Replacements in a minibinder against a Bacillales methyltransferase domain-containing protein

The target is a methyltransferase domain-containing protein from Bacillales.

Target sequence: MENNKSINELLRIVDGIEGWLDFSEQFALLHLPALVDHLYGDIVEIGSYKGKSTIALGFGSSLMSTKKRPIYAIDPFIPDNEFYHGNYFDIFWDNIKNHGLEDNVIPIKKYSTEAYGDCPKSIVALFIDGNHEYSSVKHDIIHYAPRVVKGGLIAFHDYGHHDNPGVAQAIHEVCTNEDYEYFGLYDSLLIIRKL

Starting binder sequence: DDRDIIYKLADMFDKVKNNEDAIKEFMEFIAKEFKEGKEIFKKVKKDIFFSKDGSFSSSISSSFSRDIKVLNLFHLLLQYIKRLL

Here is the predicted structure of the unmutated complex.
Amino acid sequence: MENNKSINELLRIVDGIEGWLDFSEQFALLHLPALVDHLYGDIVEIGSYKGKSTIALGFGSSLMSTKKRPIYAIDPFIPDNEFYHGNYFDIFWDNIKNHGLEDNVIPIKKYSTEAYGDCPKSIVALFIDGNHEYSSVKHDIIHYAPRVVKGGLIAFHDYGHHDNPGVAQAIHEVCTNEDYEYFGLYDSLLIIRKL
Amino acid sequence: DDRDIIYKLADMFDKVKNNEDAIKEFMEFIAKEFKEGKEIFKKVKKDIFFSKDGSFSSSISSSFSRDIKVLNLFHLLLQYIKRLL
Repeated sequence: MENNKSINELLRIVDGIEGWLDFSEQFALLHLPALVDHLYGDIVEIGSYKGKSTIALGFGSSLMSTKKRPIYAIDPFIPDNEFYHGNYFDIFWDNIKNHGLEDNVIPIKKYSTEAYGDCPKSIVALFIDGNHEYSSVKHDIIHYAPRVVKGGLIAFHDYGHHDNPGVAQAIHEVCTNEDYEYFGLYDSLLIIRKL
Repeated sequence: DDRDIIYKLADMFDKVKNNEDAIKEFMEFIAKEFKEGKEIFKKVKKDIFFSKDGSFSSSISSSFSRDIKVLNLFHLLLQYIKRLL
């Protein structure tokens, strides 16, 4: 690990960025890149918004991982619902640049339904945090999880959250313990490992 | 709260991160604590994959949620330290 910043310093930085990510979720995402250092493949995030989780992953990769993999950030960056306003790509990219991560983050400015061709073919860590409706989560699992290599990790935001029951519903329907094992639950962020 | 525990664990790691013997002692401490809670961890693992709604019941969360949160943190740290060594 690079010795420029402590883990607590990185957590304080991430905690200060606008977004929906509880503290233990920030901790888990910060470590996620190093947890897959032994595997071959890329790191992919679906749902970046203003970059809070992207920066957690970026710090984890550039400062704590030996592989220093870029973060492929899939988000259309289009204000197409009541929660997203204005041109949030500029806010996202300013956050990335202000934390020195512009060389470590590769935005893919597309809906996950349109990003297959731009997405890496082998994934070691996949963070699913796009639309939390059942059909959207199910789609993201069905189309992106097959690219996750054996031993790779999948993280899901809002697992078991009462406002978004579709997340857990999709996971339980598609992800069985024949193919996955439980890694941990950090607030509402579920991590599973592909067998 | 889990914020306080996370700060404490990160602080403990930061104090030992530049000394391989101290890292190994920290890992042994975490591994011992995780082993003592392993049956709770197995129960959570089973409940996650065999629950029809995929959520913990509120009675489990009031009784086990703090222990479960700590065990999840210990598991993560053990896997992380394993990659360092």

All structures here are computed, so every effect on binding is a prediction rather than a measurement.

Problem: With the starting design as the reference, what does R83Q do in the binder's third helix?

Solution: Predicted affinity stays about the same, and the reference stands. Arg83 lies against target Leu35 and His38 and hydrogen-bonds to the histidine. Gln83 keeps only the hydrogen bond, while binder Asp14 and Phe49 add contacts elsewhere. The positive charge appears dispensable.

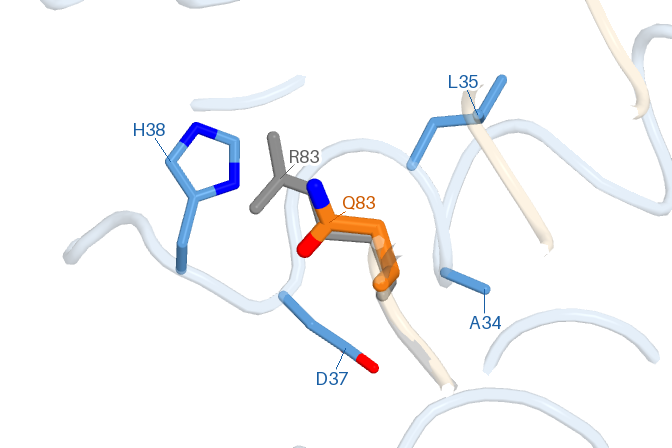
R83Q near target Leu35 and His38, with the old side chain gray, the new one orange and target residues blue. These views use one predicted model apiece and draw its polar contacts as dashes; only those that persist from model to model count as bonds in the text.

Problem: How does a candidate with R83M at the same position fare?

Solution: There is little change in predicted affinity, so Arg83 remains. Met83 preserves the packing against target Leu35 and His38 but gives up the hydrogen bond. Taken with the glutamine result, this suggests that neither kind of contact is essential by itself.

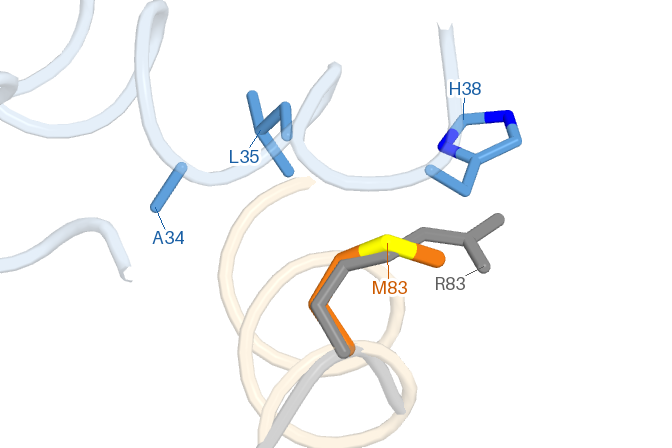
R83M beside target Ala34, Leu35 and His38.

Problem: What follows from L73E, also in the third helix?

Solution: Predicted affinity decreases sharply, and the replacement is dropped. Leu73 nestles against target Phe27 and Tyr186, whereas Glu73 only grazes them and Ser24. Binder Val44 and Phe49 also lose contacts. A carboxylate is costly to strip of water, which probably makes it a poor partner for this aromatic patch.

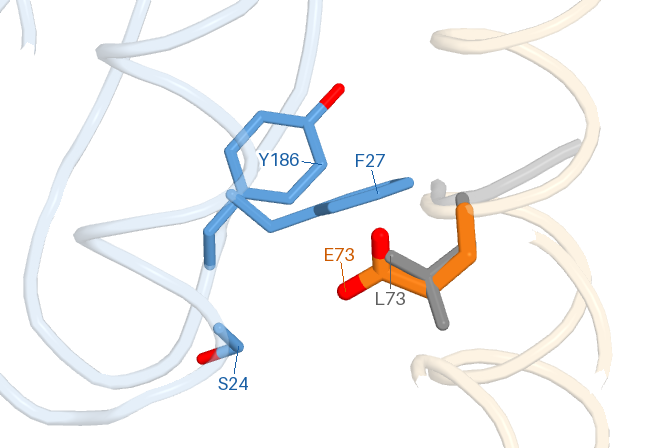
L73E with target Ser24, Phe27 and Tyr186.

Problem: Does D14N, in the binder's first helix, make a difference?

Solution: It leaves predicted affinity essentially level and is not kept. Asp14 and Asn14 both rest against target Ser6, so the contact seems indifferent to charge when side-chain size is preserved.

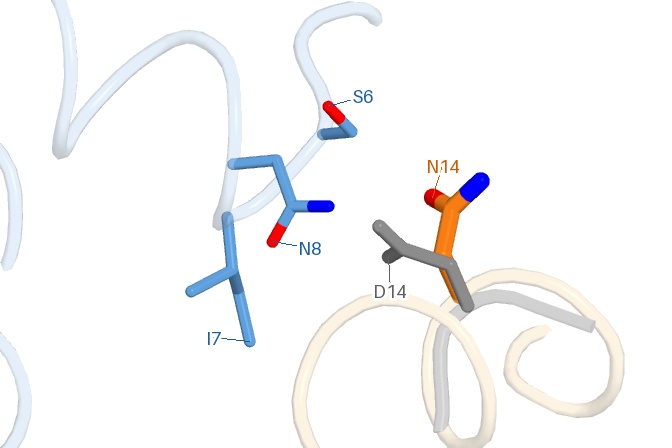
D14N near target Ser6, Ile7 and Asn8.

Problem: What happens with N18T, in the loop after that helix?

Solution: The reference stays, as predicted affinity hardly moves. Neither Asn18 nor Thr18 touches the target consistently, which may explain the tolerance. Elsewhere, binder Asp14 and Ile48 gain contacts while Phe49 loses some, with no apparent net effect.

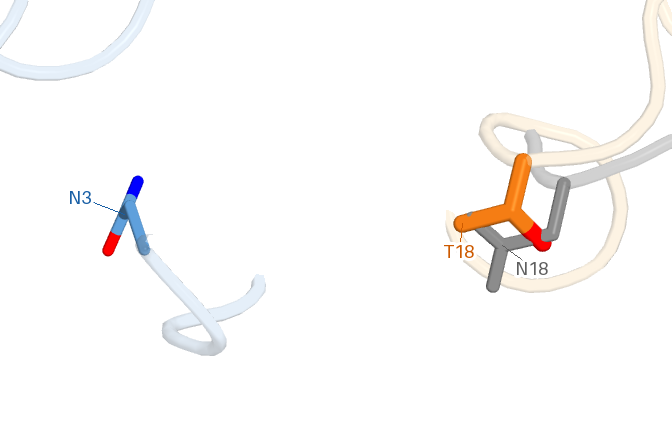
N18T with target Asn3.

Problem: How does K17L, in the same loop, compare with the reference?

Solution: A large decrease in predicted affinity rules it out. Lys17 leans on target Met1, while Leu17 finds no lasting partner. Binder Asn72 also loses its packing on target Gly184, although Asp14 and Phe56 gain contacts. Leucine may be ill suited to an exposed loop, but these contact changes do not explain so large a drop.

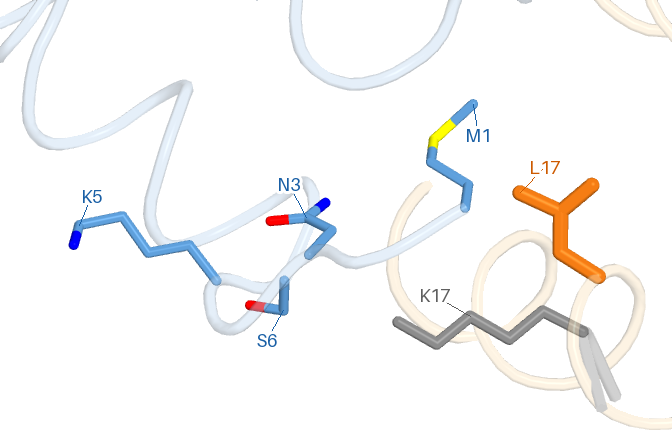
K17L near target Met1, Asn3, Lys5 and Ser6.

Problem: What is the effect of S51E, in the loop after the binder's second helix?

Solution: Predicted affinity is roughly unchanged, and Ser51 is retained. The serine's backbone hydrogen-bonds to target His172, which Glu51 merely brushes, while binder Phe49 picks up target Cys175. That hydrogen bond does not appear critical.

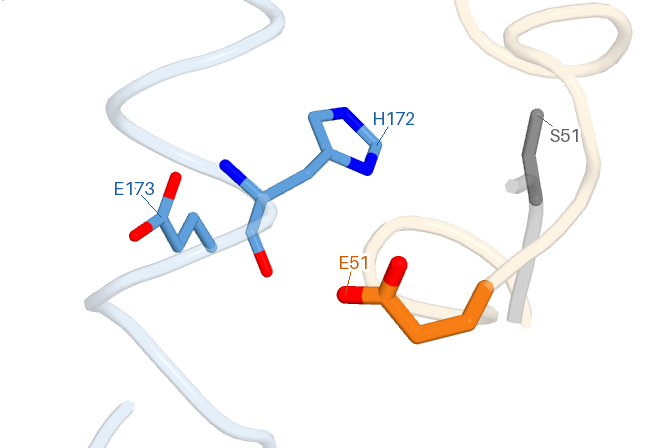
S51E near target His172 and Glu173, with the old binder laid onto the new pose.

Problem: What does Y7I do in the first helix?

Solution: Predicted affinity increases, and this candidate becomes the reference. Tyr7 lies against target Asn8, Arg12 and Phe23. Binder Ile7 keeps the Phe23 packing and a backbone hydrogen bond to Asn8, and binder Phe49 gains target Cys175. A compact aliphatic group may fit beside Phe23 more comfortably than a bulky ring, though the shrinking local contact alone does not explain the gain.

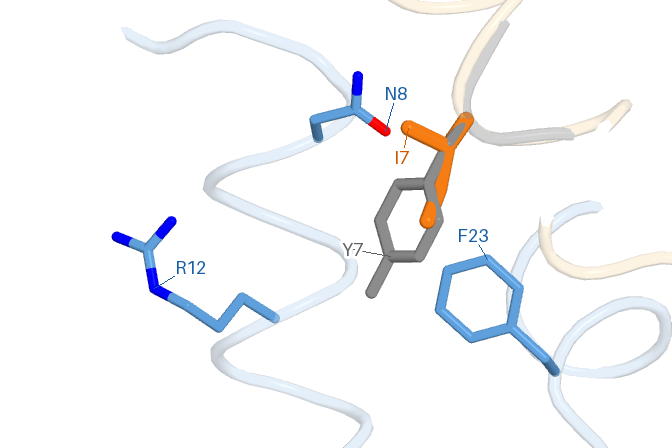
Y7I with target Asn8, Arg12 and Phe23.

Problem: How does Y80F, in the third helix, fare on this background?

Solution: No appreciable shift in predicted affinity results, so Tyr80 stays. Both rings sit against target His31, Ala34 and Met64, suggesting that the ring supplies the contact and the hydroxyl adds little.

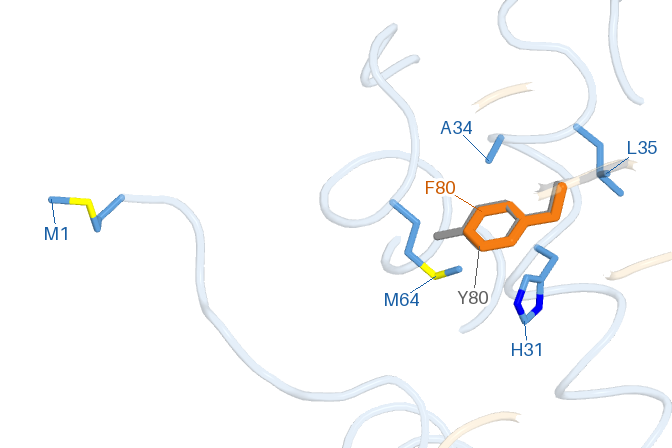
Y80F among target His31, Ala34, Leu35 and Met64.

Problem: What comes of the neighboring replacement Q79E?

Solution: Predicted affinity holds steady, and the reference is unchanged. Like Gln79, Glu79 contacts target Phe183, and it adds a salt bridge to target Arg193, while binder Phe49 loses target Cys175. The cost of partly dehydrating the charges may offset their attraction.

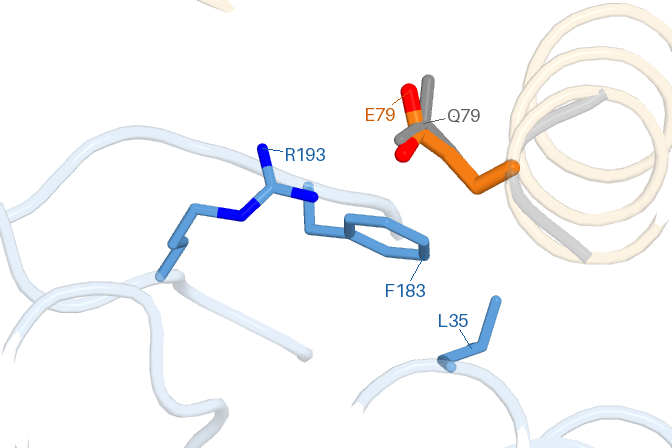
Q79E with target Leu35, Phe183 and Arg193.

Problem: How does the second helix respond to F41K?

Solution: Predicted affinity decreases, so Phe41 is kept. Its ring meets target Tyr182, whereas Lys41 has no stable contact. Binder Lys45 loses its hold on target Glu181 and Tyr182, and binder Ile48 its backbone hydrogen bond to target His172, though binder Phe56 now reaches that histidine. The aromatic contact probably helps seat the whole helix.

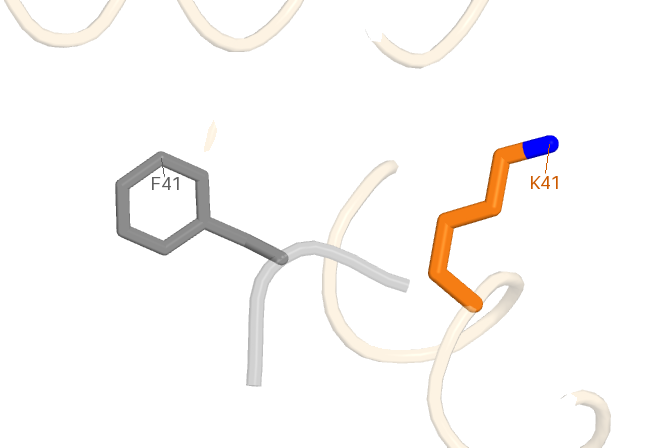
F41K, with the old binder laid onto the new pose and no target residue close enough to draw.

Problem: What does the loop replacement S51R do?

Solution: The candidate matches the reference in predicted affinity and is set aside. Arg51 trades the backbone hydrogen bond to target His172 for packing against it, and binder Phe56 reaches target Gly160. Since glutamate is also tolerated, this position seems to have little charge preference.

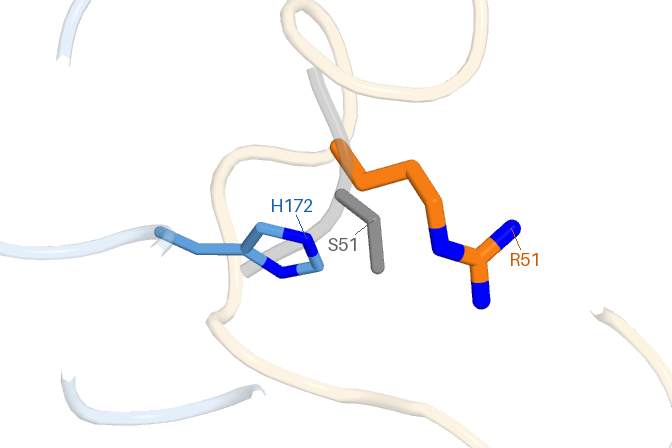
S51R beside target His172.

Problem: Does I7V in the binder's first helix alter the picture?

Solution: Predicted affinity remains similar, and binder Ile7 carries on. Val7 makes the same backbone hydrogen bond to target Asn8 and the same contact with target Phe23. A small, branched hydrophobic side chain appears sufficient here.

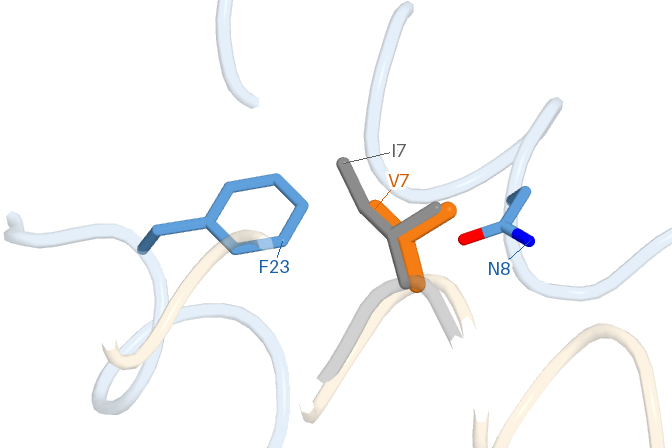
I7V with target Asn8 and Phe23.

Problem: What about S58E, in the loop before the third helix?

Solution: The effect on predicted affinity is negligible, and the replacement is not adopted. Ser58 only skims target Gly160, and Glu58 makes no persistent contact, so there is probably little to lose.

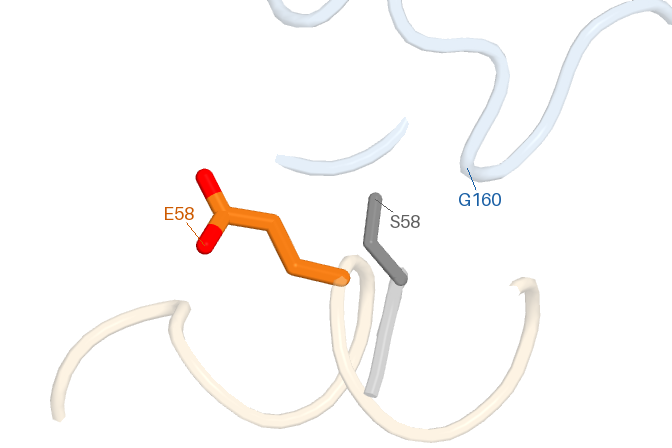
S58E near target Gly160.

Problem: What happens with D2I, at the start of the first helix?

Solution: An increase in predicted affinity makes this candidate the reference, carrying both Y7I and D2I. Asp2 has no regular target contact, and Ile2 just grazes target Ser24. Binder Lys46 gains a backbone hydrogen bond to target Asn177, while binder Phe49 leaves target Tyr182. Removing a negative charge near an acidic target may help, but the contacts offer no clear explanation.

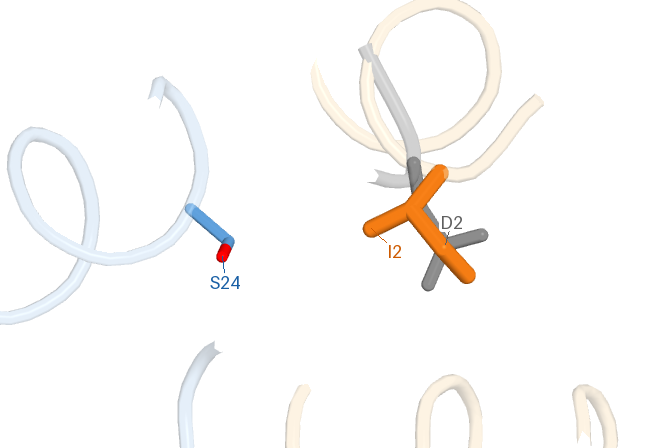
D2I near target Ser24.

Problem: How does the charge reversal K45E, in the second helix, fare?

Solution: Predicted affinity is much the same, so Lys45 remains. Its salt bridge with target Glu181 gives way to neighboring like charges, but Glu45 still lies against target Tyr182 and hydrogen-bonds to its backbone. Binder Phe49 regains that tyrosine, and Lys46 loses its bond to target Asn177. The new contacts may compensate for the repulsion.

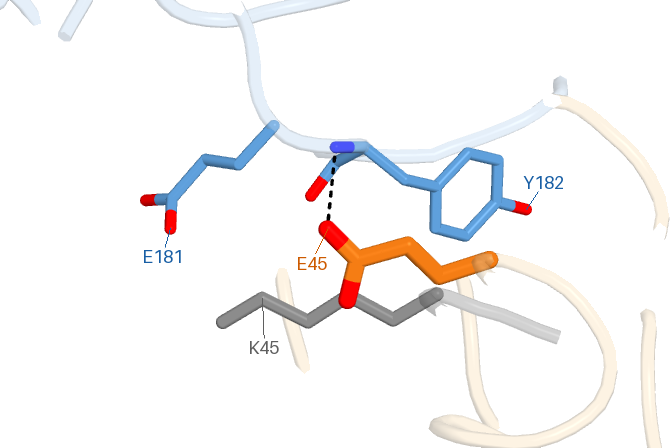
K45E with target Glu181 and Tyr182.

The best design overall carries Y7I and D2I, with higher predicted affinity than the start and a confidently modeled interface.

Final binder sequence: DIRDIIIKLADMFDKVKNNEDAIKEFMEFIAKEFKEGKEIFKKVKKDIFFSKDGSFSSSISSSFSRDIKVLNLFHLLLQYIKRLL

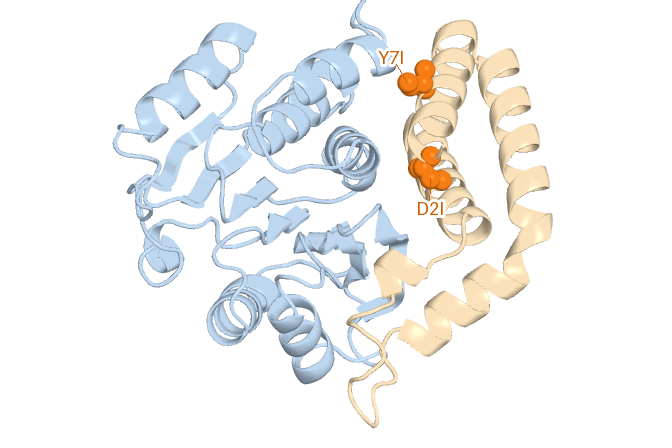
The final complex, with the target pale blue, the binder pale orange and side chains that differ from the start as orange spheres.

For this target, the predictions favor hydrophobic side chains against its aromatic residues: binder Leu73 on target Phe27 and Tyr186, binder Phe41 on target Tyr182, and isoleucine or valine at binder position 7 beside target Phe23. Either tyrosine or phenylalanine serves at binder position 80. Isoleucine is favored over aspartate at position 2, for uncertain reasons.

The modeled interface also rests on binder residues that no candidate varies. Ile6 and Leu76 cover the surface around target Phe27, Phe49 sits by target Cys175 and Tyr180, and the polar Asn72 and His75 hydrogen-bond along the target strand from Tyr182 to Tyr186.

Binder positions 14, 18, 45, 51, 58, 79 and 83 tolerate the replacements tried, and neither adding a salt bridge nor removing one noticeably shifts predicted affinity. The predictions argue against glutamate at position 73 and lysine at position 41, which put charges in place of hydrophobic contacts, and against leucine in place of Lys17.